Side-chain replacements in a minibinder against 7,8-dihydroneopterin aldolase

The target was 7,8-dihydroneopterin aldolase, with this sequence: MFVLPPWNEPEPLRCLFVRNMLLDAYIGVFEHEQGVTQRIRVNVAFGVADDVTQGVGADDLERTVSYERVVLLIRELVAQGHVALVETLAERIAQGVLADRRVRITRVRVEKLDIFDDAESVGVEIERRNPAA

The starting design was a minibinder of 79 residues: SMSPYKALAQVVIWPDDMGDNPEAADKLDRAQDLAVALIDMDPNSPKAKALRAELEKLYAELKVLHERHEKEQAAKAQQ

Modelled complex:
Amino acid sequence: MFVLPPWNEPEPLRCLFVRNMLLDAYIGVFEHEQGVTQRIRVNVAFGVADDVTQGVGADDLERTVSYERVVLLIRELVAQGHVALVETLAERIAQGVLADRRVRITRVRVEKLDIFDDAESVGVEIERRNPAA
Amino acid sequence: SMSPYKALAQVVIWPDDMGDNPEAADKLDRAQDLAVALIDMDPNSPKAKALRAELEKLYAELKVLHERHEKEQAAKAQQ
Repeated sequence: MFVLPPWNEPEPLRCLFVRNMLLDAYIGVFEHEQGVTQRIRVNVAFGVADDVTQGVGADDLERTVSYERVVLLIRELVAQGHVALVETLAERIAQGVLADRRVRITRVRVEKLDIFDDAESVGVEIERRNPAA
Repeated sequence: SMSPYKALAQVVIWPDDMGDNPEAADKLDRAQDLAVALIDMDPNSPKAKALRAELEKLYAELKVLHERHEKEQAAKAQQ
């Protein structure tokens, strides 16, 4: 199960997420990984200060844009070219999510799905926070 | 015309040591702020058009700084 870490600060947060996003990516350091894509799975959870989500009236407009922004960002990051380490991609995703200062915390998991026959995946999971204003 | 998502992605990809150059660091910070603001704006508004023009100018300047950075790193690798 993939969830935000405990939030022990006084401000309430709204948790948003992109779950089990599948992509083809150029990633890895091995020679056989160069010039070909492999399947990755991305999970992102992010906490937004609850007072910035006020007035969500239309079900389709604000929520779609909020979820879509992270999906589109991940697609753009993967499209920029070959990434050697899964850690690098995870860090870039976290930085892009936290670039919106309304986001206070994020957890990002990136998995390579095609590496070992006897493991479902290998990858990294990181947790990052925006510094206080 | 550049998508604010593409701009944000590029800003997080350019290497940290390029940010050690104060000129590049200021431009990266501004470009990131503009990209985030544009994501939430009506793209047809006059304000969004003005911010996009500023972002496109910053992106062009950052591309030049990145090319310079790449040349400097290649020169160091030959030492």

The site was a helical surface and an adjoining loop. On the binder's first helix, Tyr5 lay against target Arg69 and Leu72, Leu8 against target Leu73 and Ala99, and Ala9 against target Glu76 and Leu77. Further along, binder Val12 met target Arg92 and Gln95, and binder Ile13 met target Leu77, Gln80 and Arg92. On the binder's second helix, Gln32 and Val36 covered target Ala99, Ile39 rested on target Arg69, Asp33 formed a salt bridge with target Arg101, and Asp40 paired with target Arg69 and Arg102.

Every structure and outcome we will look at came from computation, and none was measured at the bench. Each candidate was built on the best design so far and compared with it.

The first candidate, L8Y/I39E, scored far below the starting design. It had no reliable placement on the target, so its contacts could not be read. A tyrosine may have been too bulky for the space beside target Leu73 and Ala99, or a glutamate may have packed poorly on target Arg69 despite its complementary charge. Either replacement could have been responsible.

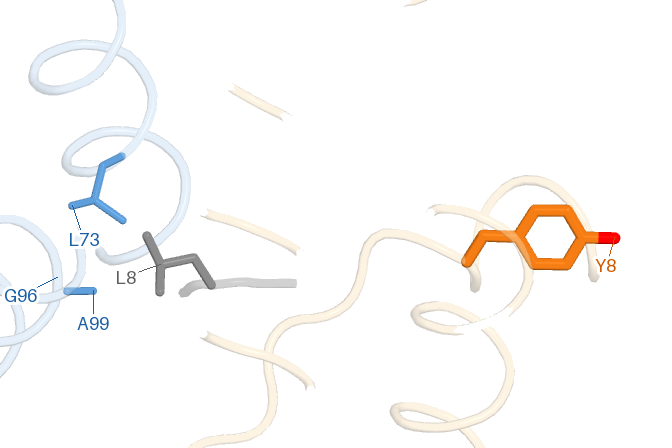
L8Y laid onto the earlier pose beside target Leu73, Gly96 and Ala99, with the old side chain gray, the new one orange and target residues blue. Throughout, dashed lines are the polar contacts of just the one model drawn; only those that persist from model to model count as bonds in the text.

K6R/A9S was predicted to be strongly deleterious, and no dependable complex emerged. Binder Lys6 had only grazed target Glu76 and Gln80, whereas binder Ala9 had sat against target Glu76 and Leu77. A hydroxyl in that partly hydrophobic spot was a plausible cost, although the arginine could not be cleared.

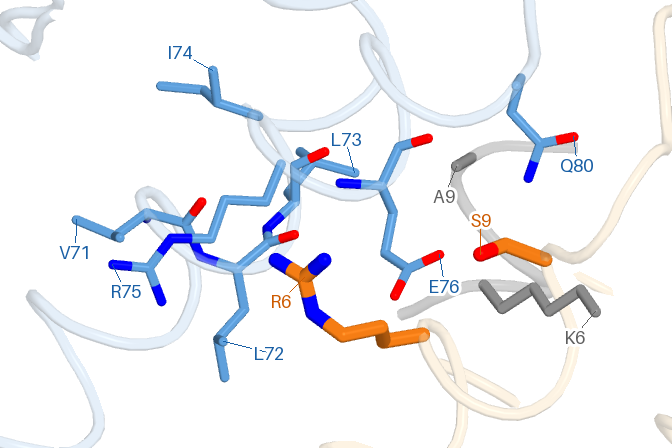
K6R/A9S on the earlier pose, with target residues including Leu73, Glu76 and Gln80.

With D17E, predicted affinity increased, and this became the best design so far. Binder Asp17 had made no lasting contact, while the glutamate just reached target Arg92. Its extra methylene may have brought the negative charge usefully nearer the arginine. The contact was marginal, though, and binder Leu8 lost its packing on target Ala99, so the explanation remained tentative.

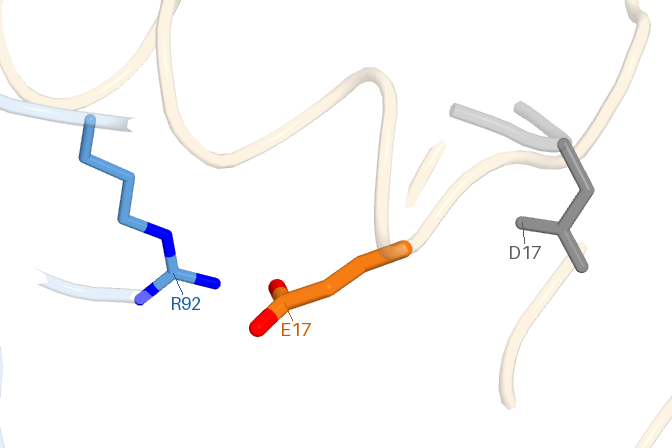
D17E near target Arg92, with the old binder laid onto the new pose.

D40W came out behind in the prediction. The tryptophan spread across target Glu62, Ser66, Arg69 and Arg102 and hydrogen-bonded to target Asp100, whose charge had been uncomfortably close to the aspartate's. But the salt bridges to target Arg69 and Arg102 were gone. Charge pairing here was apparently worth more than broader contact.

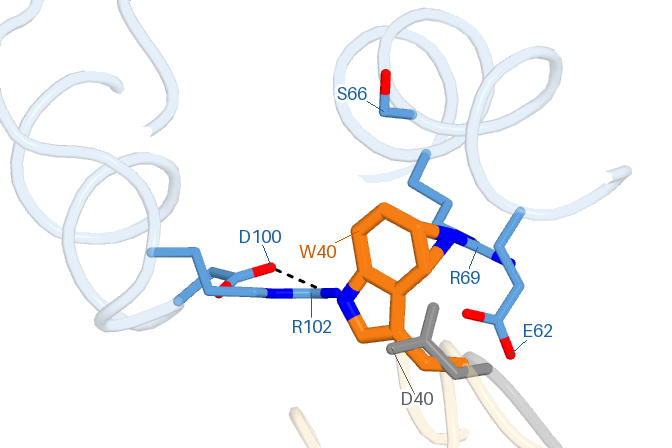
D40W among target Glu62, Ser66, Arg69, Asp100 and Arg102.

For Y5M/A9T, predicted affinity was much lower, and the binder's position was uncertain. The methionine removed an aromatic ring from target Arg69 and Leu72, while the threonine put a branched side chain where a methyl group had fitted against target Glu76 and Leu77. Lost packing, crowding or both could have caused the drop.

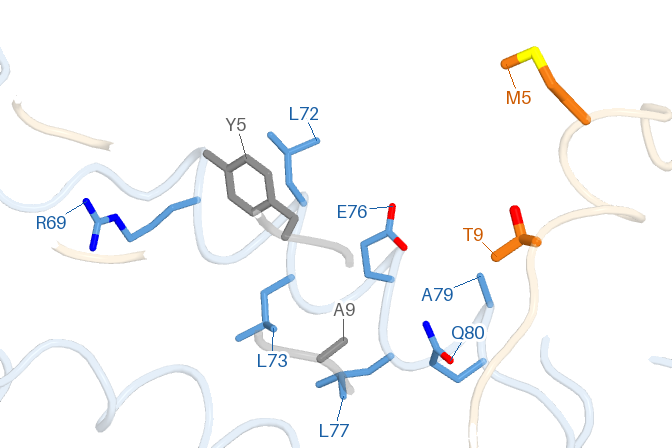
Y5M/A9T on the earlier pose, with target residues including Arg69, Leu72, Glu76 and Leu77.

I13L/E17A scored far below the best design so far and gave no trustworthy pose. The alanine removed the charge near target Arg92. The leucine kept position 13 hydrophobic but moved its branch point, which may have spoiled the fit against target Leu77, Gln80 and Arg92. The two effects could not be separated.

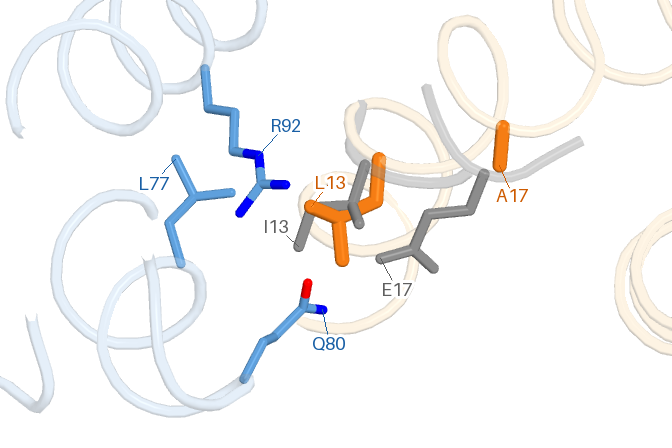
I13L/E17A beside target Leu77, Gln80 and Arg92.

Predicted affinity decreased sharply with I13R/D33I, which also could not be placed with confidence. Binder Asp33 had no stable contact in the best design at that stage, so suspicion fell more on position 13. An arginine there would have brought positive charge against the target's hydrophobic Leu77 and like-charged Arg92.

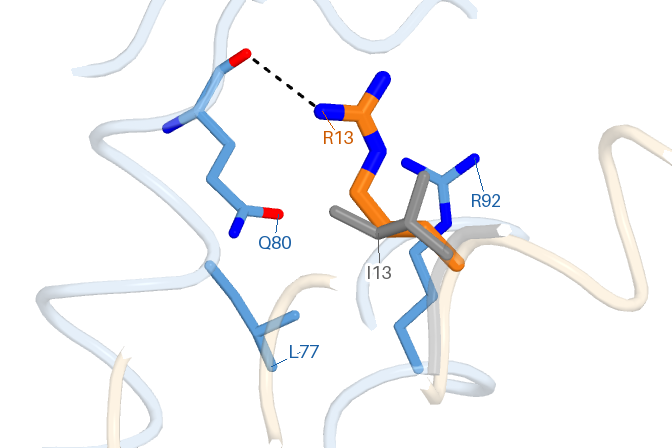
I13R beside target Leu77, Gln80 and Arg92.

P15K/K47E came out far ahead in the prediction, and both replacements were carried forward alongside D17E. Neither position made a persistent target contact before or after, so the contacts did not explain the gain. Proline lacks the backbone hydrogen that helices use for bonding, and removing it may have steadied the binder's first helix. The charge reversal in its third helix could also have contributed.

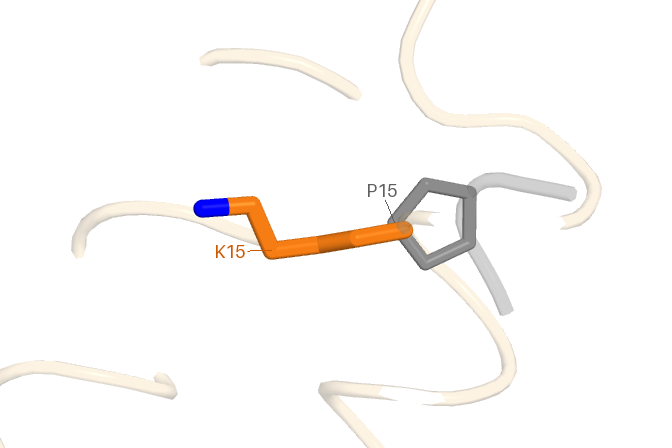
P15K, with no target residue near enough to be drawn.

D16M/R68K was predicted to be beneficial and became the best design so far. Binder position 16 traded a salt bridge with target Arg92 for packing on target Glu91 and Arg92, while binder position 68 stayed out of contact. Elsewhere, binder Val12 gained target Gly96, and binder Asp33 regained its salt bridge with target Arg101. Charged side chains have hydrocarbon stems that a flexible methionine can lie along, making it the likelier contributor, though it was not tested alone.

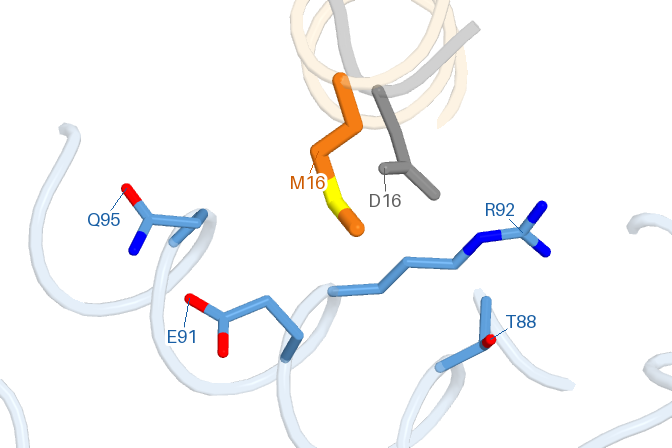
D16M with target Thr88, Glu91, Arg92 and Gln95.

M16F/D26A scored below that design. The phenylalanine settled on target Thr88 instead of Glu91 and Arg92, and binder Val12 lost target Gly96. The rigid ring may have been unable to follow the methionine's path. Binder position 26 made no steady contact in either form, but an indirect effect remained possible.

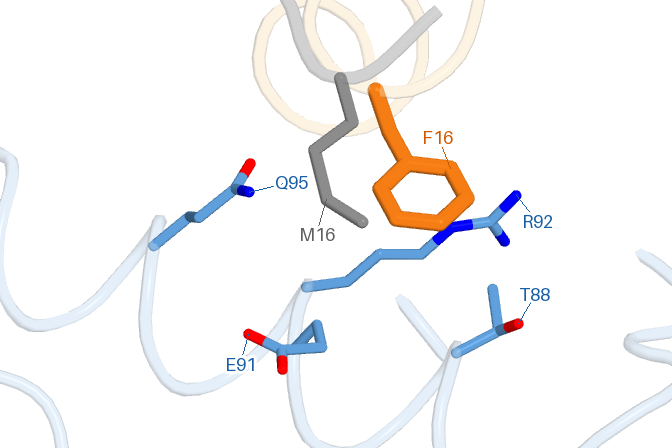
M16F with target Thr88, Glu91, Arg92 and Gln95.

V12S lowered predicted affinity. The valine had packed against target Arg92, Gln95 and Gly96, and the serine kept only Gln95. A new hydrogen bond from binder Gln32 to target Gln95 did not make up the difference. Glycine leaves a hollow on a helix surface, and this single replacement suggested that covering it with a compact hydrophobic group mattered.

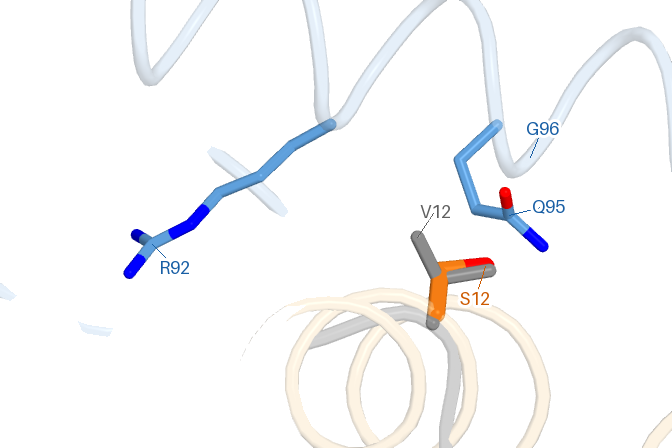
V12S facing target Arg92, Gln95 and Gly96.

L8H/M16D was predicted to be deleterious. The histidine kept target Leu73 and added Gly96, and binder Asp16 and Glu17 both formed salt bridges with target Arg92. However, the packing on target Glu91 disappeared, and binder Val12 exchanged target Gln95 and Gly96 for Leu77. The new ion pairs seemingly did not repay the loss of two hydrophobic side chains, whose separate shares were unknown.

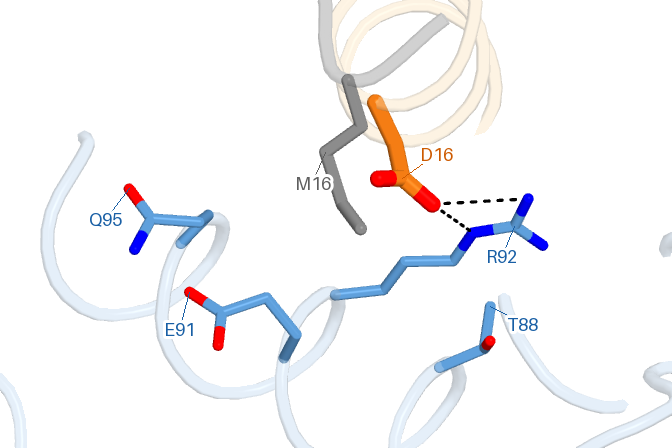
M16D with target Thr88, Glu91, Arg92 and Gln95.

K6H/I39T was predicted to be neutral and was not kept. The histidine hydrogen-bonded to target Glu76, which the lysine had only brushed. The threonine preserved the isoleucine's packing on target Arg69 and added a hydrogen bond, and binder Met16 gained target Gln95. Exposed hydrogen bonds compete with water, which may be why they brought no net advantage.

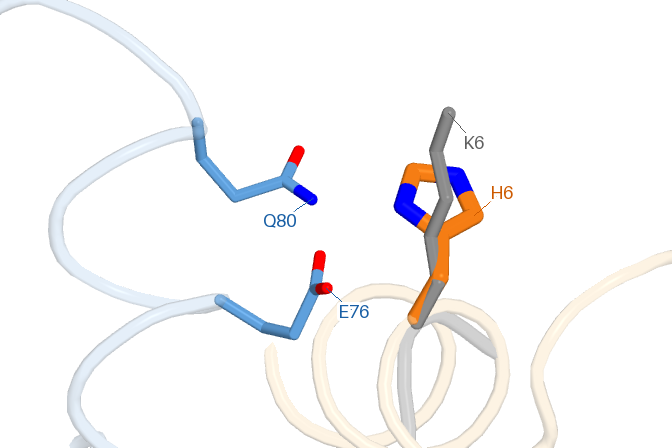
K6H near target Glu76 and Gln80.

Q10R scored about level with the best design so far, which stayed in place. The arginine turned a glancing contact with target Gln80 into a hydrogen bond. Holding a long, flexible side chain still at the rim of the interface may have cost as much as the bond returned.

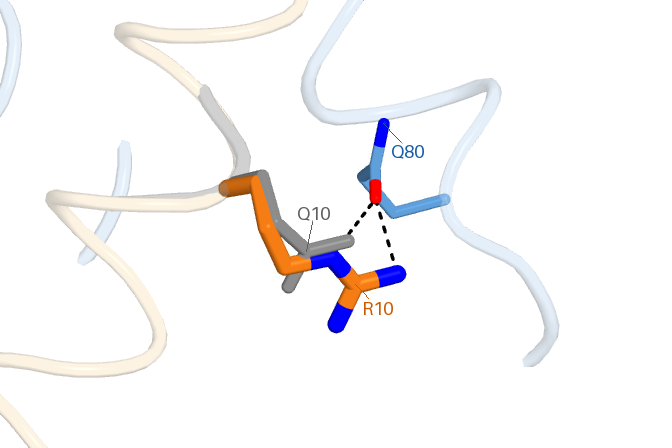
Q10R near target Gln80.

With V36K, predicted affinity decreased steeply. The valine had rested on target Ala99 and Asp100. The lysine kept only the Ala99 packing and hydrogen-bonded to that residue's backbone, while the salt bridges from binder Asp33 to target Arg101 and from binder Asp40 to target Arg102 were lost. A long, positive side chain beside this arginine-bearing loop probably disturbed the neighbouring charge pairs.

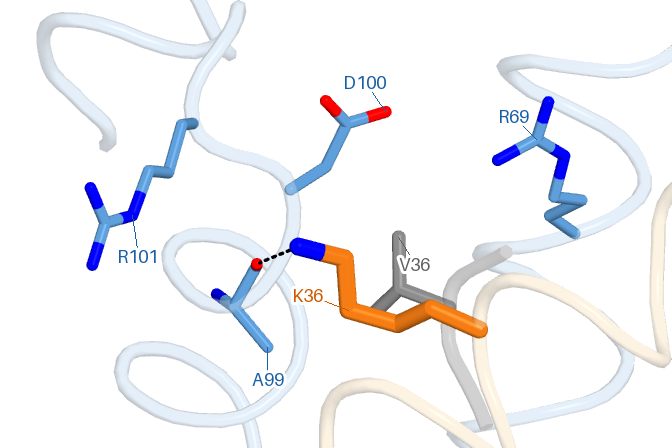
V36K among target Arg69, Ala99, Asp100 and Arg101.

V12N/V36Y came out far behind in the prediction. The asparagine hydrogen-bonded to target Gln95, and the tyrosine bonded to the backbone of target Ala99 and leaned on target Arg101, but the whole binder shifted. Despite some new contacts, binder Tyr5, Leu8 and Ala9 lost target Leu72, Leu73 and Glu76, respectively. One or both valines seemed to have kept the helices in register.

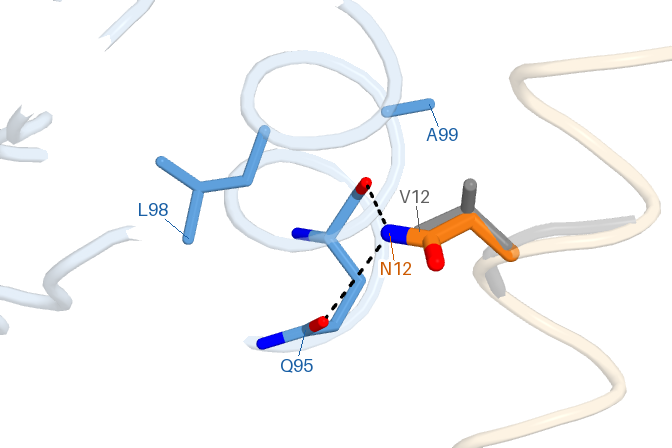
V12N with target Gln95, Leu98 and Ala99, the old binder laid onto the new pose.

A9V/V12Y was predicted to be highly deleterious, and no convincing arrangement of the complex was found. Both replacements enlarged central binder side chains, one facing target Glu76 and Leu77, the other facing target Arg92, Gln95 and Gly96. Added bulk at either place may have held the helices apart.

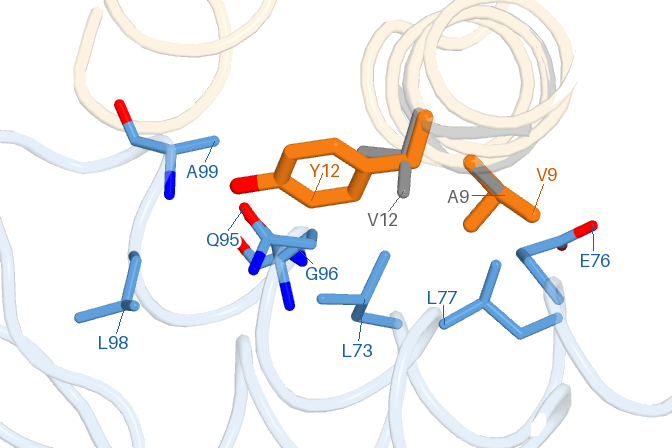
A9V/V12Y on the earlier pose, with target residues including Glu76, Leu77, Gln95 and Gly96.

For Y5K/K6H, predicted affinity was lower. Binder Lys5 kept the tyrosine's contact with target Leu72 but lost target Arg69, while binder His6 again hydrogen-bonded to target Glu76. Since K6H had appeared in a neutral candidate, Y5K was the likelier cause. An aromatic ring can lie flat against an arginine, whereas a lysine tends to repel it.

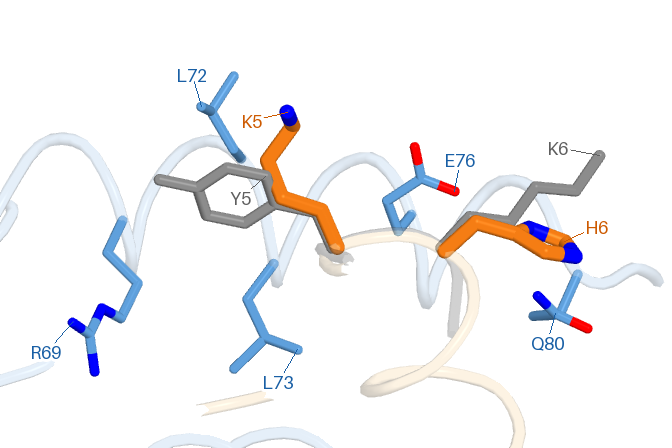
Y5K/K6H with target Arg69, Leu72, Leu73, Glu76 and Gln80.

I13T/M16V left predicted affinity about unchanged and was not carried forward. The threonine gave up target Leu77 but kept Arg92 and hydrogen-bonded to target Gln80, as did the backbone of binder Ala9. The valine retained target Glu91 and Arg92 and added Gln95. Both smaller side chains may have been adequate, or a gain at one may have offset a loss at the other.

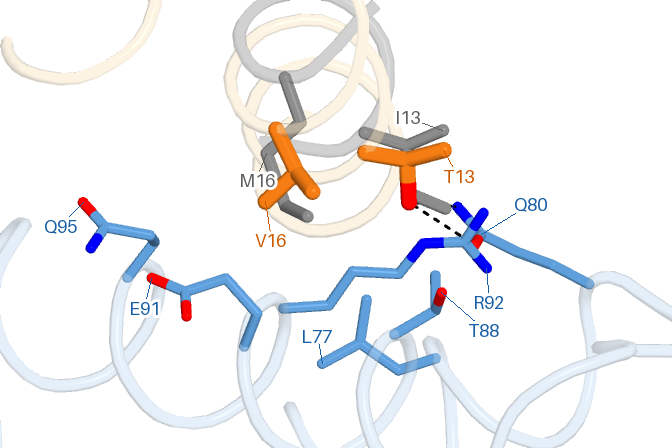
I13T/M16V with target Leu77, Gln80, Thr88, Glu91, Arg92 and Gln95.

The best design overall therefore carried P15K/D16M/D17E/K47E/R68K. It scored far above the starting design, and its interface was predicted with confidence.

Its sequence was: SMSPYKALAQVVIWKMEMGDNPEAADKLDRAQDLAVALIDMDPNSPEAKALRAELEKLYAELKVLHEKHEKEQAAKAQQ

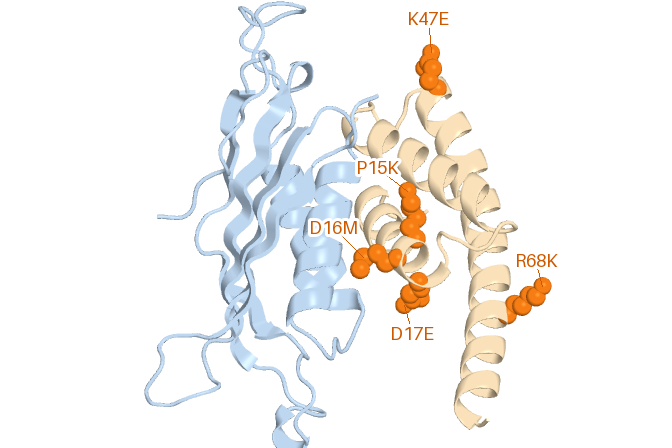
The final complex, with the target pale blue, the binder pale orange and the side chains that differ from the start as orange spheres.

So what did this target want from a binder? The predictions favored a closely fitted hydrophobic face on the binder's first helix: an aromatic residue at 5 against target Arg69 and Leu72, leucine at 8 against target Leu73, a small alanine at 9 against target Glu76 and Leu77, and valine at 12 over target Gln95 and Gly96. Binder position 13 fared best with a side chain branched next to the backbone, isoleucine or threonine. Near target Arg92, the predictions favored methionine or valine at binder position 16 and glutamate at 17. Many of these preferences came from paired replacements, as did the large predicted gain with binder Lys15 and Glu47 outside the interface.

On the binder's second helix, the predictions favored a compact valine at 36 against target Ala99, isoleucine or threonine at 39 against target Arg69, and aspartates at 33 and 40 to meet the target's arginines. They disfavored added bulk at binder positions 8, 9 and 12, polar side chains at 12, large rings at 16 and 40, and positive charge at 5, 13 or 36. Extra hydrogen bonds at the rim brought no evident predicted gain, and they did not compensate when the central packing or the salt bridges to the target's loop were lost.